# Substitutions in an antibody Fv against an OsmC family protein

The target is an OsmC family protein from unclassified Cyanobacteriota: MAKVEVKPKPGHKYQLEITAGSHTIIADQPSSKGGSDGGPDPKELLLGALGACAAQTILMMAPSKKWDIQELTVKVSFTSNGSGGQDTYTEEIEVKGNLTAKELDGIKKMAERCPVMRAFTGTKTVNASITKI

The starting Fv, numbered sequentially along each chain: VH: EVQLQESGPSLVKPSQTLSLTCSVTGDSKTSKSVSWIRKFPGNKLEYMGYINKYDDTIYHPSLKSRISITRDTSKNQYYLQLNSVTTEDTATYYCASSFMDVWGAGTTVTVSS VL: DIVLTQSPATLSVTPGDSVSLSCRASQSISSFLHWYQQKSHESPRLLIKYANQLFSGIPSRFSGSGSGTDFTLSINSVETEDFGMYFCQQTYDRPLTFGGGTKLEIK

Computed backbone of the complex, before any changes:
């Protein structure tokens, strides 16, 4: 079970301290939006979560799939399509190693099915949990 | 620069085990993955298998029952073992980087009585 | 196993000629085809990656083309140091396989 707490930092308009177990992450807003620019904004944290999930899923599966991953970069971006369309999240996987076309396709498919990506794309109603956190 | 060099016996008797060493020197930024390839008389090349940084191996299916690839990261050495050899295993054996852009000089092994 | 068939088996040319070497795959391998040169008493040398990407340090007289099943290595104005064996290799699926080679020799 994953739990985090998020609290405003005194002395800042939008800067937040996020506590995850023994770890601390700072979130903020850019100066252009009235923040202190002391950390990524919530959208950037979401992109980071998606990218980290993809990267970890690839690395965790690599031994059992015998993928020879020597270098790995996952780039995640968000494009708002405004009033005319749906938002697009793009995940670009760059990998170097002794990897066949079939293995590269397997890496891509595994990254698309990481647990955080599934939670992101599979919507569930959070019943009364807002009042209980 | 990365350099690879194979070493081992040039003559092995049938039914014995062929054991070769690949010594890797140079740039320590190179991945800890090594491939083994052999070239038969008549210029036929066969990709034998590799070992990656997790000590996982992938072998050519025809060799899977007889081949073992291992490594010693403290010595930066990689080992090929091929059991129960026959004259058909006579070849020049190469180790190469995982991208096969850097190859060792090769070592010729003859399997003969 | 994906079989790579190289032709011709031997190609005799005069320095200065331009040549093309063929590699044909038994199934589509997209662009996952690589070319190596091996001169007498030397180890293989990577020339072309992914059908058409010239490897670093390789002279521009070498080029590669093709996709799917039919691939070509071209040498524009052969030089005396180009004589030797040429192999194609696929990384589309395992086991990784090589072609039988083309010997480029002086006429």
């Amino acid at each position: 079970m994953a739990k985090v707490e998020v609290k405003p930092k005194p002395g800042h308009k939008y800067q937040l301290e996020i506590t995850a177990g023994s770890h601390t992450i700072i979130a903020d807003q850019p100066s252009s939006k009235g923040g202190s620019d002391g950390g990524p904004d919530p959208k950037e944290l979401l992109l980071g979560a998606l990218g980290a999930c993809a990267a970890q899923t690839i690395l965790m599966m690599a031994p059992s799939k015998k993928w020879d991953i020597q270098e790995l970069t996952v780039k995640v971006s968000f494009t708002s399509n405004g009033s005319g369309g749906q938002d697009t999240y793009t995940e670009e996987i760059e990998v170097k190693g002794n990897l066949t076309a079939k293995e590269l396709d397997g890496i891509k498919k595994m990254a698309e099915r990481c647990p955080v990506m599934r939670a992101f794309t599979g919507t569930k109603t959070v019943n009364a949990s807002i009042t209980k956190i | 620069e990365v350099q690879l060099q194979e070493s081992g016996p040039s003559l092995v008797k049938p039914s014995q085990t062929l054991s070769l060493t690949c010594s890797v020197t140079g740039d320590s930024k190179t991945s800890k993955s090594v491939s083994w390839i052999r070239k038969f008389p008549g210029n036929k090349l066969e990709y034998m298998g590799y070992i990656n940084k997790y000590d996982d191996t992938i072998y050519h299916p025809s060799l899977k029952s007889r081949i073992s690839i291992t490594r010693d990261t403290s010595k930066n050495q990689y080992y090929l073992q091929l059991n129960s050899v026959t004259t058909e295993d006579t070849a020049t054996y190469y180790c190469a980087s995982s991208f096969m852009d850097v190859w060792g000089a090769g070592t010729t092994v003859t399997v003969s009585s | 196993d994906i079989v790579l068939t190289q032709s011709p088996a031997t190609l005799s040319v005069t320095p200065g000629d331009s040549v093309s070497l063929s590699c044909r795959a038994s199934q589509s391998i997209s662009s996952f085809l690589h070319w190596y040169q091996q001169k007498s008493h030397e180890s293989p040398r990577l020339l072309i990656k992914y059908a058409n990407q010239l490897f670093s340090g390789i002279p521009s007289r070498f080029s590669g083309s093709g996709s799917g099943t039919d691939f070509t290595l071209s040498i524009n104005s052969v030089e005396t140091e180009d004589f030797g064996m040429y192999f194609c290799q696929q990384t589309y699926d395992r086991p990784l396989t090589f072609g039988g080679g083309t010997k480029l020799e002086i006429k």

All structures and outcomes here are computed, not measured.

## Round 1: VH K53R

VH K53 hydrogen-bonds to the backbone of target I69. Next to the running best, here the starting design, the K53R variant is predicted to bind about equally well and is not kept. Arginine makes the same bond, so either long, basic side chain seems to serve.

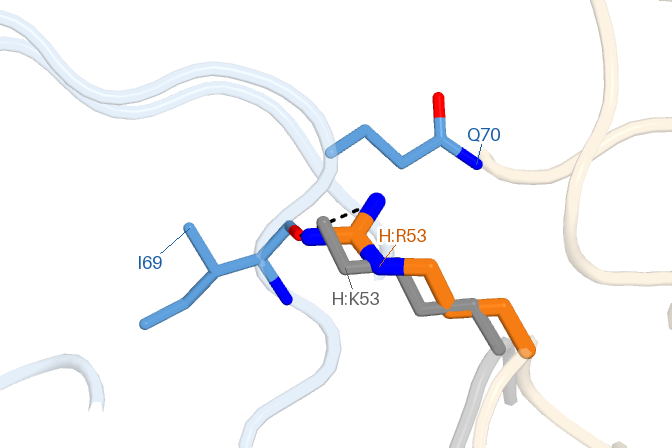
VH K53R near target I69 and Q70, with the old side chain gray, the new one orange and target residues blue. Here and below, any dashes link polar atoms that lie close in one sampled model; only those that persist from model to model count as bonds in the text.

## Round 2: VH S98Y and VL R94N/L96F

VH S98 hydrogen-bonds to target Q70 and N98. VL R94 bonds to target N98, rests against T100 and forms a salt bridge with E103, while VL L96 grazes target N98 and T100.

The predicted effect is a large impairment. No reliable complex emerges, and although crowding by tyrosine or a lost salt bridge could explain this, neither is tested alone.

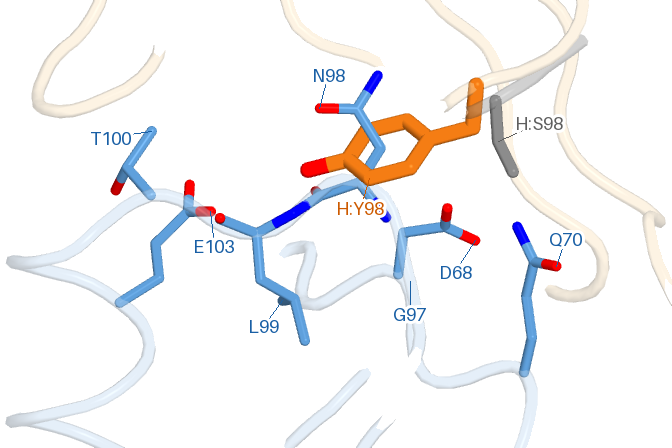
VH S98Y overlaid on the earlier pose, with target D68, Q70, N98 and E103.

## Round 3: VL D93Y

VL D93 lies against target K102 in a salt bridge. D93Y is predicted to lower affinity. Its placement is uncertain, but a neutral ring probably cannot replace the charge pairing.

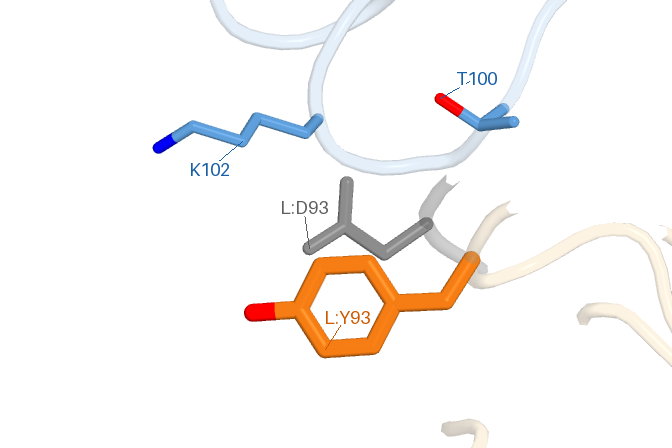
VL D93Y with target T100 and K102.

## Round 4: VH K32R

VH K32, in CDR-H1, makes no steady contact with the target. As a variant of the running best, K32R is a stronger predicted binder and is carried forward.

Arginine makes no steady contact either. VH S98 gains a hydrogen bond to target D68 and VL T91 loses one to target A101, which leaves the gain unexplained.

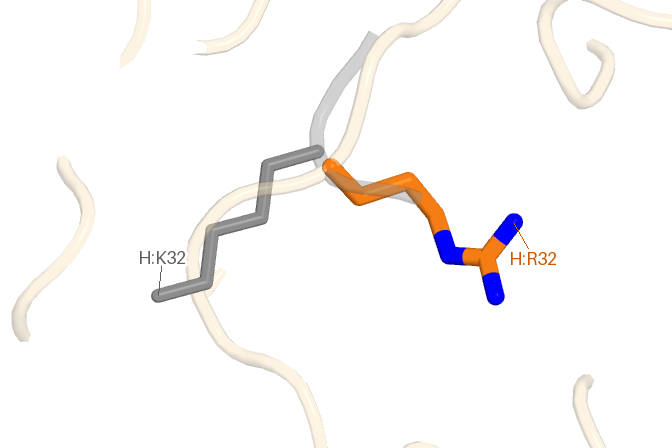
VH K32R, with no target residue close enough to draw.

## Round 5: VL Y92L

VL Y92, in CDR-L3, rests on target A101, and their backbones share a hydrogen bond. The Y92L variant is predicted to bind worse than the running best. Its contacts cannot be read reliably, but the aromatic ring may seat this loop better than leucine does.

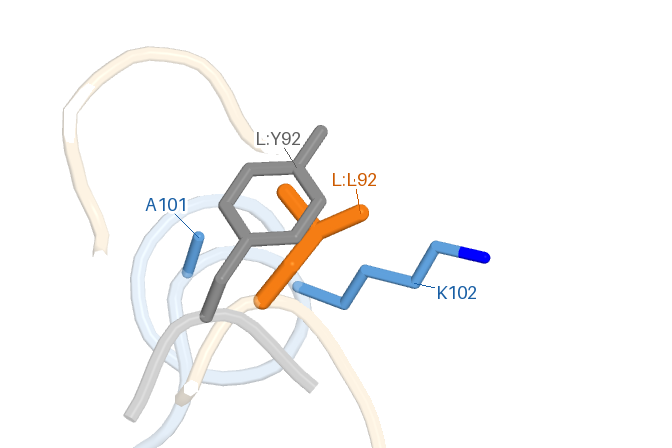
VL Y92L with target A101 and K102.

## Round 6: VH Y50D

VH Y50, in CDR-H2, hydrogen-bonds to the backbone of target K66 and leans on target D68. For Y50D, the prediction is a probable impairment.

Aspartate bonds to target N98 instead, and VH S98 loses its bonds to target D68 and N98. A negative charge near the acidic target D68 is a plausible cause.

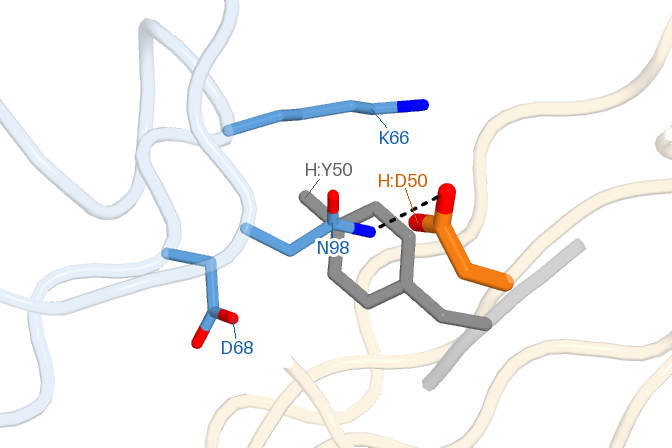
VH Y50D with target K66, D68 and N98.

## Round 7: VH N52I

VH N52 only brushes target D68. N52I is predicted to roughly preserve affinity and is set aside. Isoleucine fits against target K66 and D68, and VL T91 and Y92 regain backbone bonds. VL R94 loses a bond to target N98, perhaps offsetting the gains.

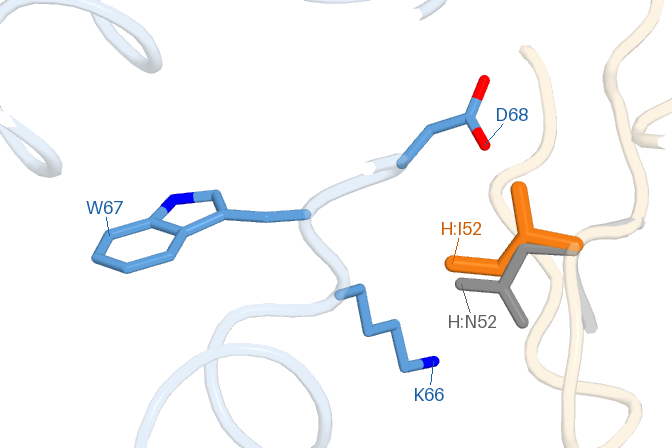
VH N52I with target K66, W67 and D68.

## Round 8: VH S98T

VH S98, in CDR-H3, now hydrogen-bonds to target D68 and Q70 and, through its backbone, to N98. S98T is modelled as about an equally effective binder, so serine stays. Threonine trades those bonds for packing against target Q70, G97 and N98, apparently an even exchange.

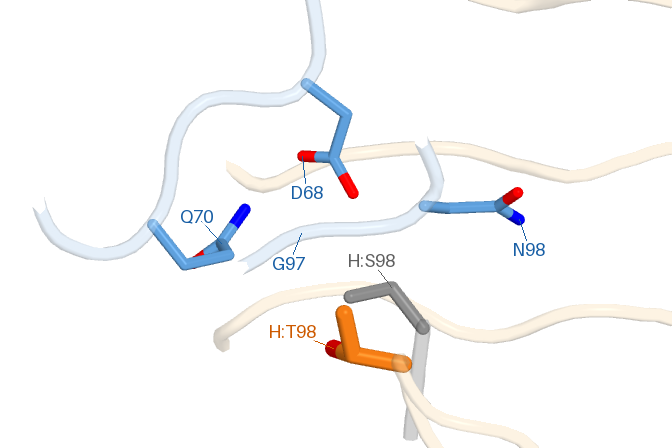
VH S98T with target D68, Q70, G97 and N98.

## Round 9: VH S33K/Y50R and VL R94N

VH S33 hydrogen-bonds to target D68, VH Y50 contacts target K66 and D68, and VL R94 holds target N98, T100 and E103.

Next to the running best, this variant is predicted to bind far worse, with no dependable binding geometry. It may disrupt both chains' polar contacts at once, but the blame cannot be apportioned.

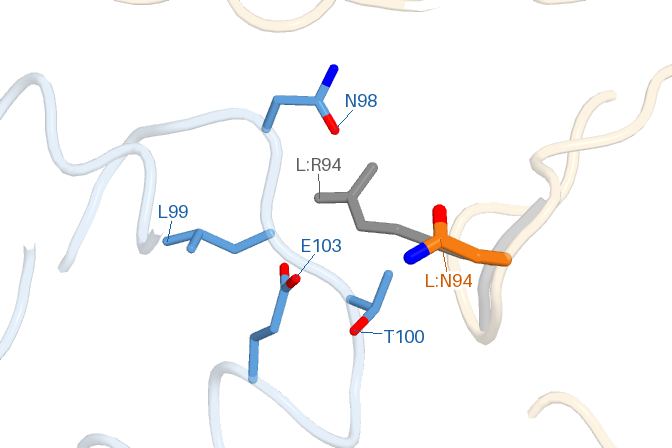
VL R94N overlaid on the earlier pose, with target N98, L99, T100 and E103.

## Round 10: VH Y54H/D56G and VL R94S

VH Y54 rests on target P63, VH D56 lies against target K66, and VL R94 spans target N98, T100 and E103.

A large impairment is predicted, and the complex is too uncertain to interpret. Serine cannot form arginine's salt bridge, which is one possible cause among the three substitutions.

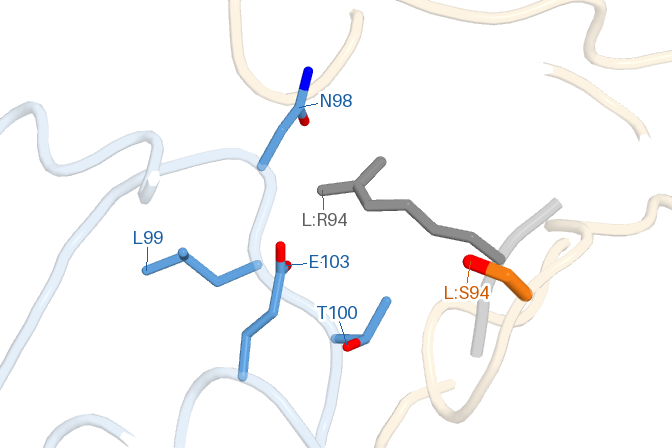
VL R94S with target N98, L99, T100 and E103.

## Round 11: VH Y50A

This substitution removes the VH Y50 ring, which contacts target K66 and D68. The variant is computed to be roughly affinity-preserving and is not adopted.

Alanine just grazes target N98, and VH S98 loses its bonds to target Q70 and N98. The ring seems dispensable, suggesting that Y50D suffers from the aspartate it introduces.

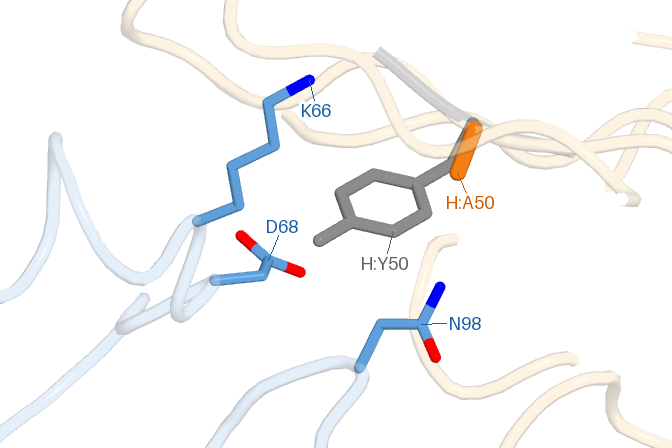
VH Y50A with target K66, D68 and N98.

## Round 12: VH S35R/S98V/D101G

VH S35 and D101 lightly touch target N98 and K96, respectively, while VH S98 bonds to target D68, Q70 and N98.

The variant is a far weaker predicted binder and cannot be placed reliably. Arginine may be too bulky and valine lacks serine's hydroxyl, but the effects are not separated.

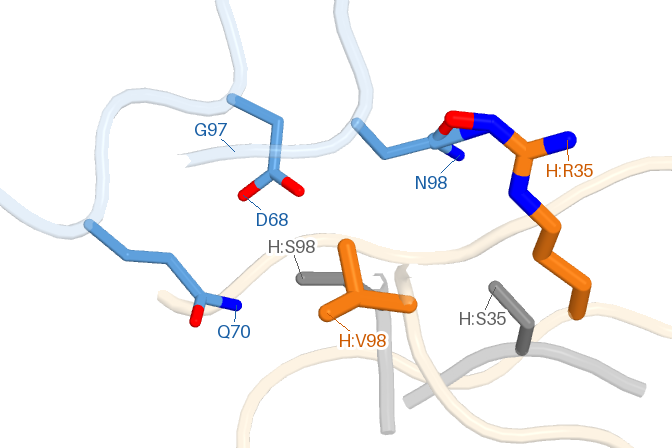
VH S98V and S35R with target D68, Q70, G97 and N98.

## Round 13: VH F99M

VH F99, in CDR-H3, sits against target K96 and G97. The F99M variant is predicted to bind better and becomes the running best.

Methionine keeps those contacts, while VL T91 and Y92 regain backbone bonds to target A101 and K102. A flexible hydrophobic side chain may let the Fv settle more comfortably than a rigid ring does.

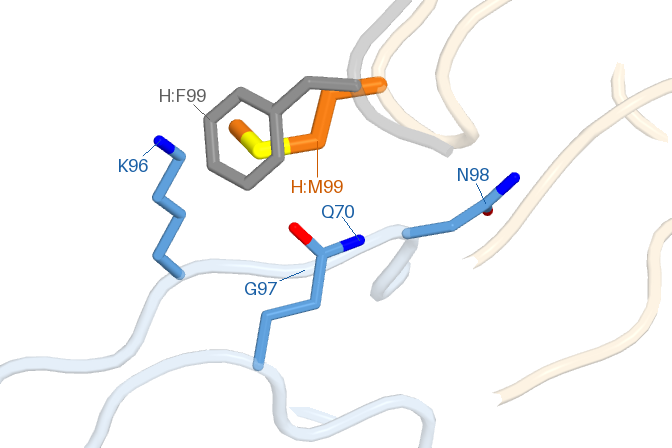
VH F99M with target Q70, K96, G97 and N98.

## Round 14: VH S33R/S98A and VL D93F

VH S33 and S98 hydrogen-bond to target D68, the latter also to Q70 and N98, and VL D93 pairs with target K102.

The expected effect is a severe impairment. No trustworthy arrangement is found, though losing the serine hydroxyls and the salt bridge together is a plausible reason.

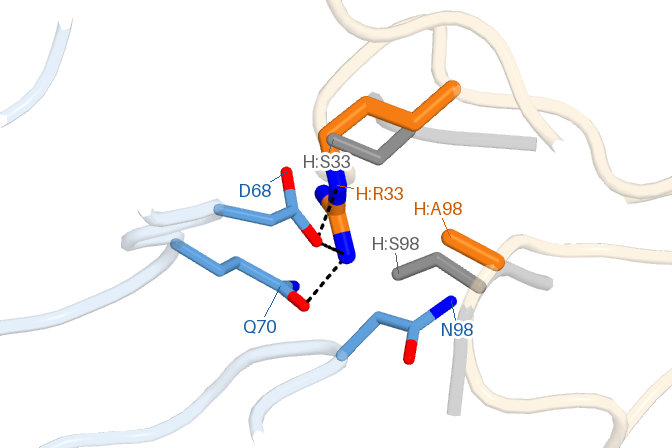
VH S98A and S33R with target D68, Q70 and N98.

## Round 15: VH D56G

VH D56, in CDR-H2, lies against target K66. D56G is predicted to enhance affinity and is carried forward.

Glycine hardly meets target K66, but VH N52 now bonds to the backbone of target W67 and VH M99 reaches target Q70, although some hydrogen bonds elsewhere disappear. Glycine may let the loop adjust. Its success here suggests that the loss in round 10 comes from its companions.

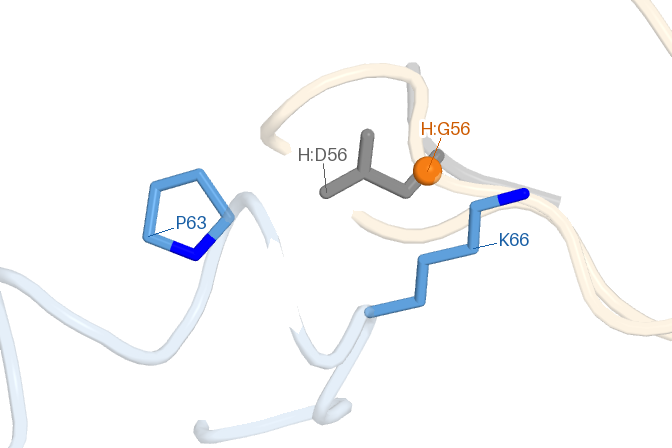
VH D56G with target P63 and K66.

## Round 16: VH S31D/M99F and VL D93A

VH S31 has no steady target contact, VH M99 covers target Q70, K96 and G97, and VL D93 now only skims target T100 and K102. The variant is a weaker predicted binder than the running best.

Phenylalanine makes only glancing contacts, alanine just brushes target T100, and aspartate finds no steady partner. VH N52 also loses its bond to target W67. Looser packing at VH 99 fits round 13, though the other substitutions may contribute.

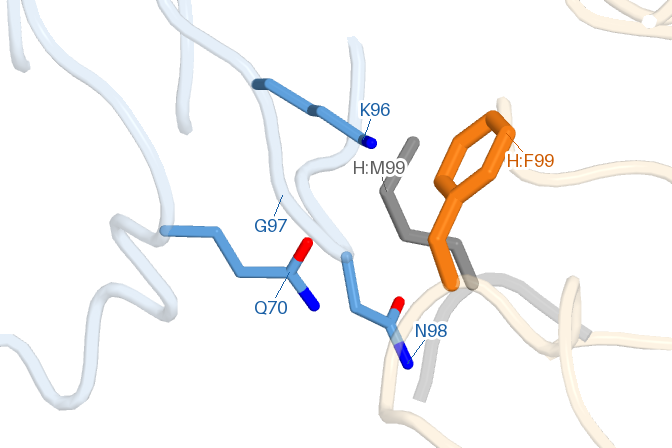
VH M99F with target Q70, K96, G97 and N98.

## Round 17: VH V34W/Y54K and VL S30D

None of these three CDR residues touches the target steadily in the running best. The variant is predicted to bind better, and all three substitutions are kept.

The new side chains also lack steady contacts. VH K53 gains a bond to the backbone of target Q70, VL Y92 gains packing and a backbone bond with target K102, and VH M99 loses its packing against target Q70. The benefit looks indirect and cannot be assigned to one substitution.

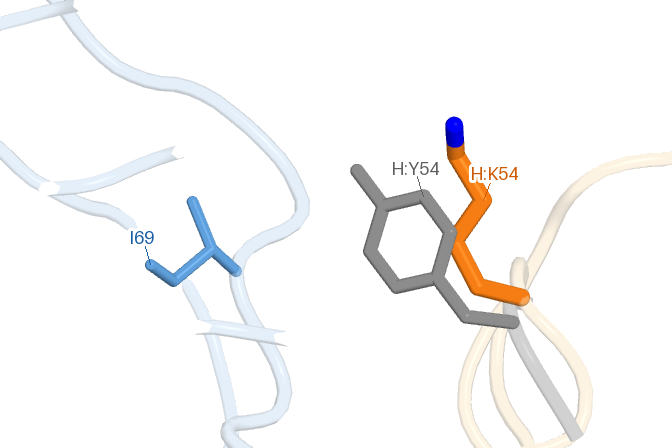
VH Y54K with target I69.

## VH K32R/V34W/Y54K/D56G/F99M and VL S30D

The best design overall carries these six substitutions and is predicted to bind far better than the start: VH: EVQLQESGPSLVKPSQTLSLTCSVTGDSKTSRSWSWIRKFPGNKLEYMGYINKKDGTIYHPSLKSRISITRDTSKNQYYLQLNSVTTEDTATYYCASSMMDVWGAGTTVTVSS VL: DIVLTQSPATLSVTPGDSVSLSCRASQSIDSFLHWYQQKSHESPRLLIKYANQLFSGIPSRFSGSGSGTDFTLSINSVETEDFGMYFCQQTYDRPLTFGGGTKLEIK

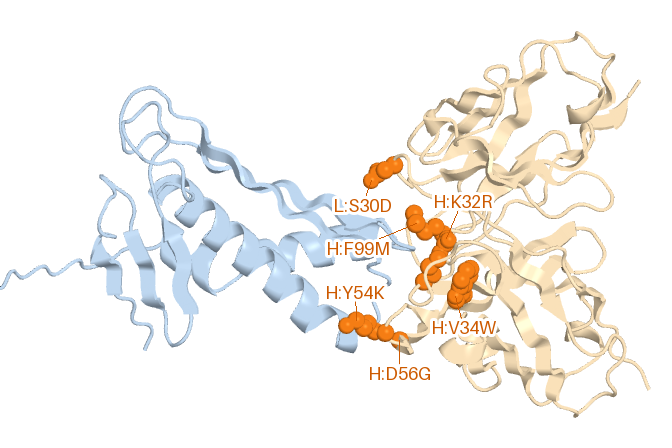
The final complex, with the target pale blue, the binder pale orange and the substituted side chains as orange spheres.

## What this target wants from a binder

The predictions favor polar partners for target D68, Q70 and N98, supplied by the hydroxyls of VH S33, Y47 and S98. Threonine is tolerated at VH 98. Against target K96 and G97, methionine is preferred to phenylalanine at VH 99.

Along the target helix from A101 to L104, the favored design keeps aromatic VL F32 and Y92 and matches charges: VL D93 with target K102, and VL R94 with target E103. Other predicted gains come from the margins, through glycine at VH 56, arginine at VH 32, and VH V34W/Y54K with VL S30D as a group.

The predictions argue against aspartate at VH 50, leucine at VL 92 and tyrosine at VL 93. Replacing VL R94 or putting long, basic side chains at VH 33 or 35 also looks risky, although that evidence comes only from combined substitutions.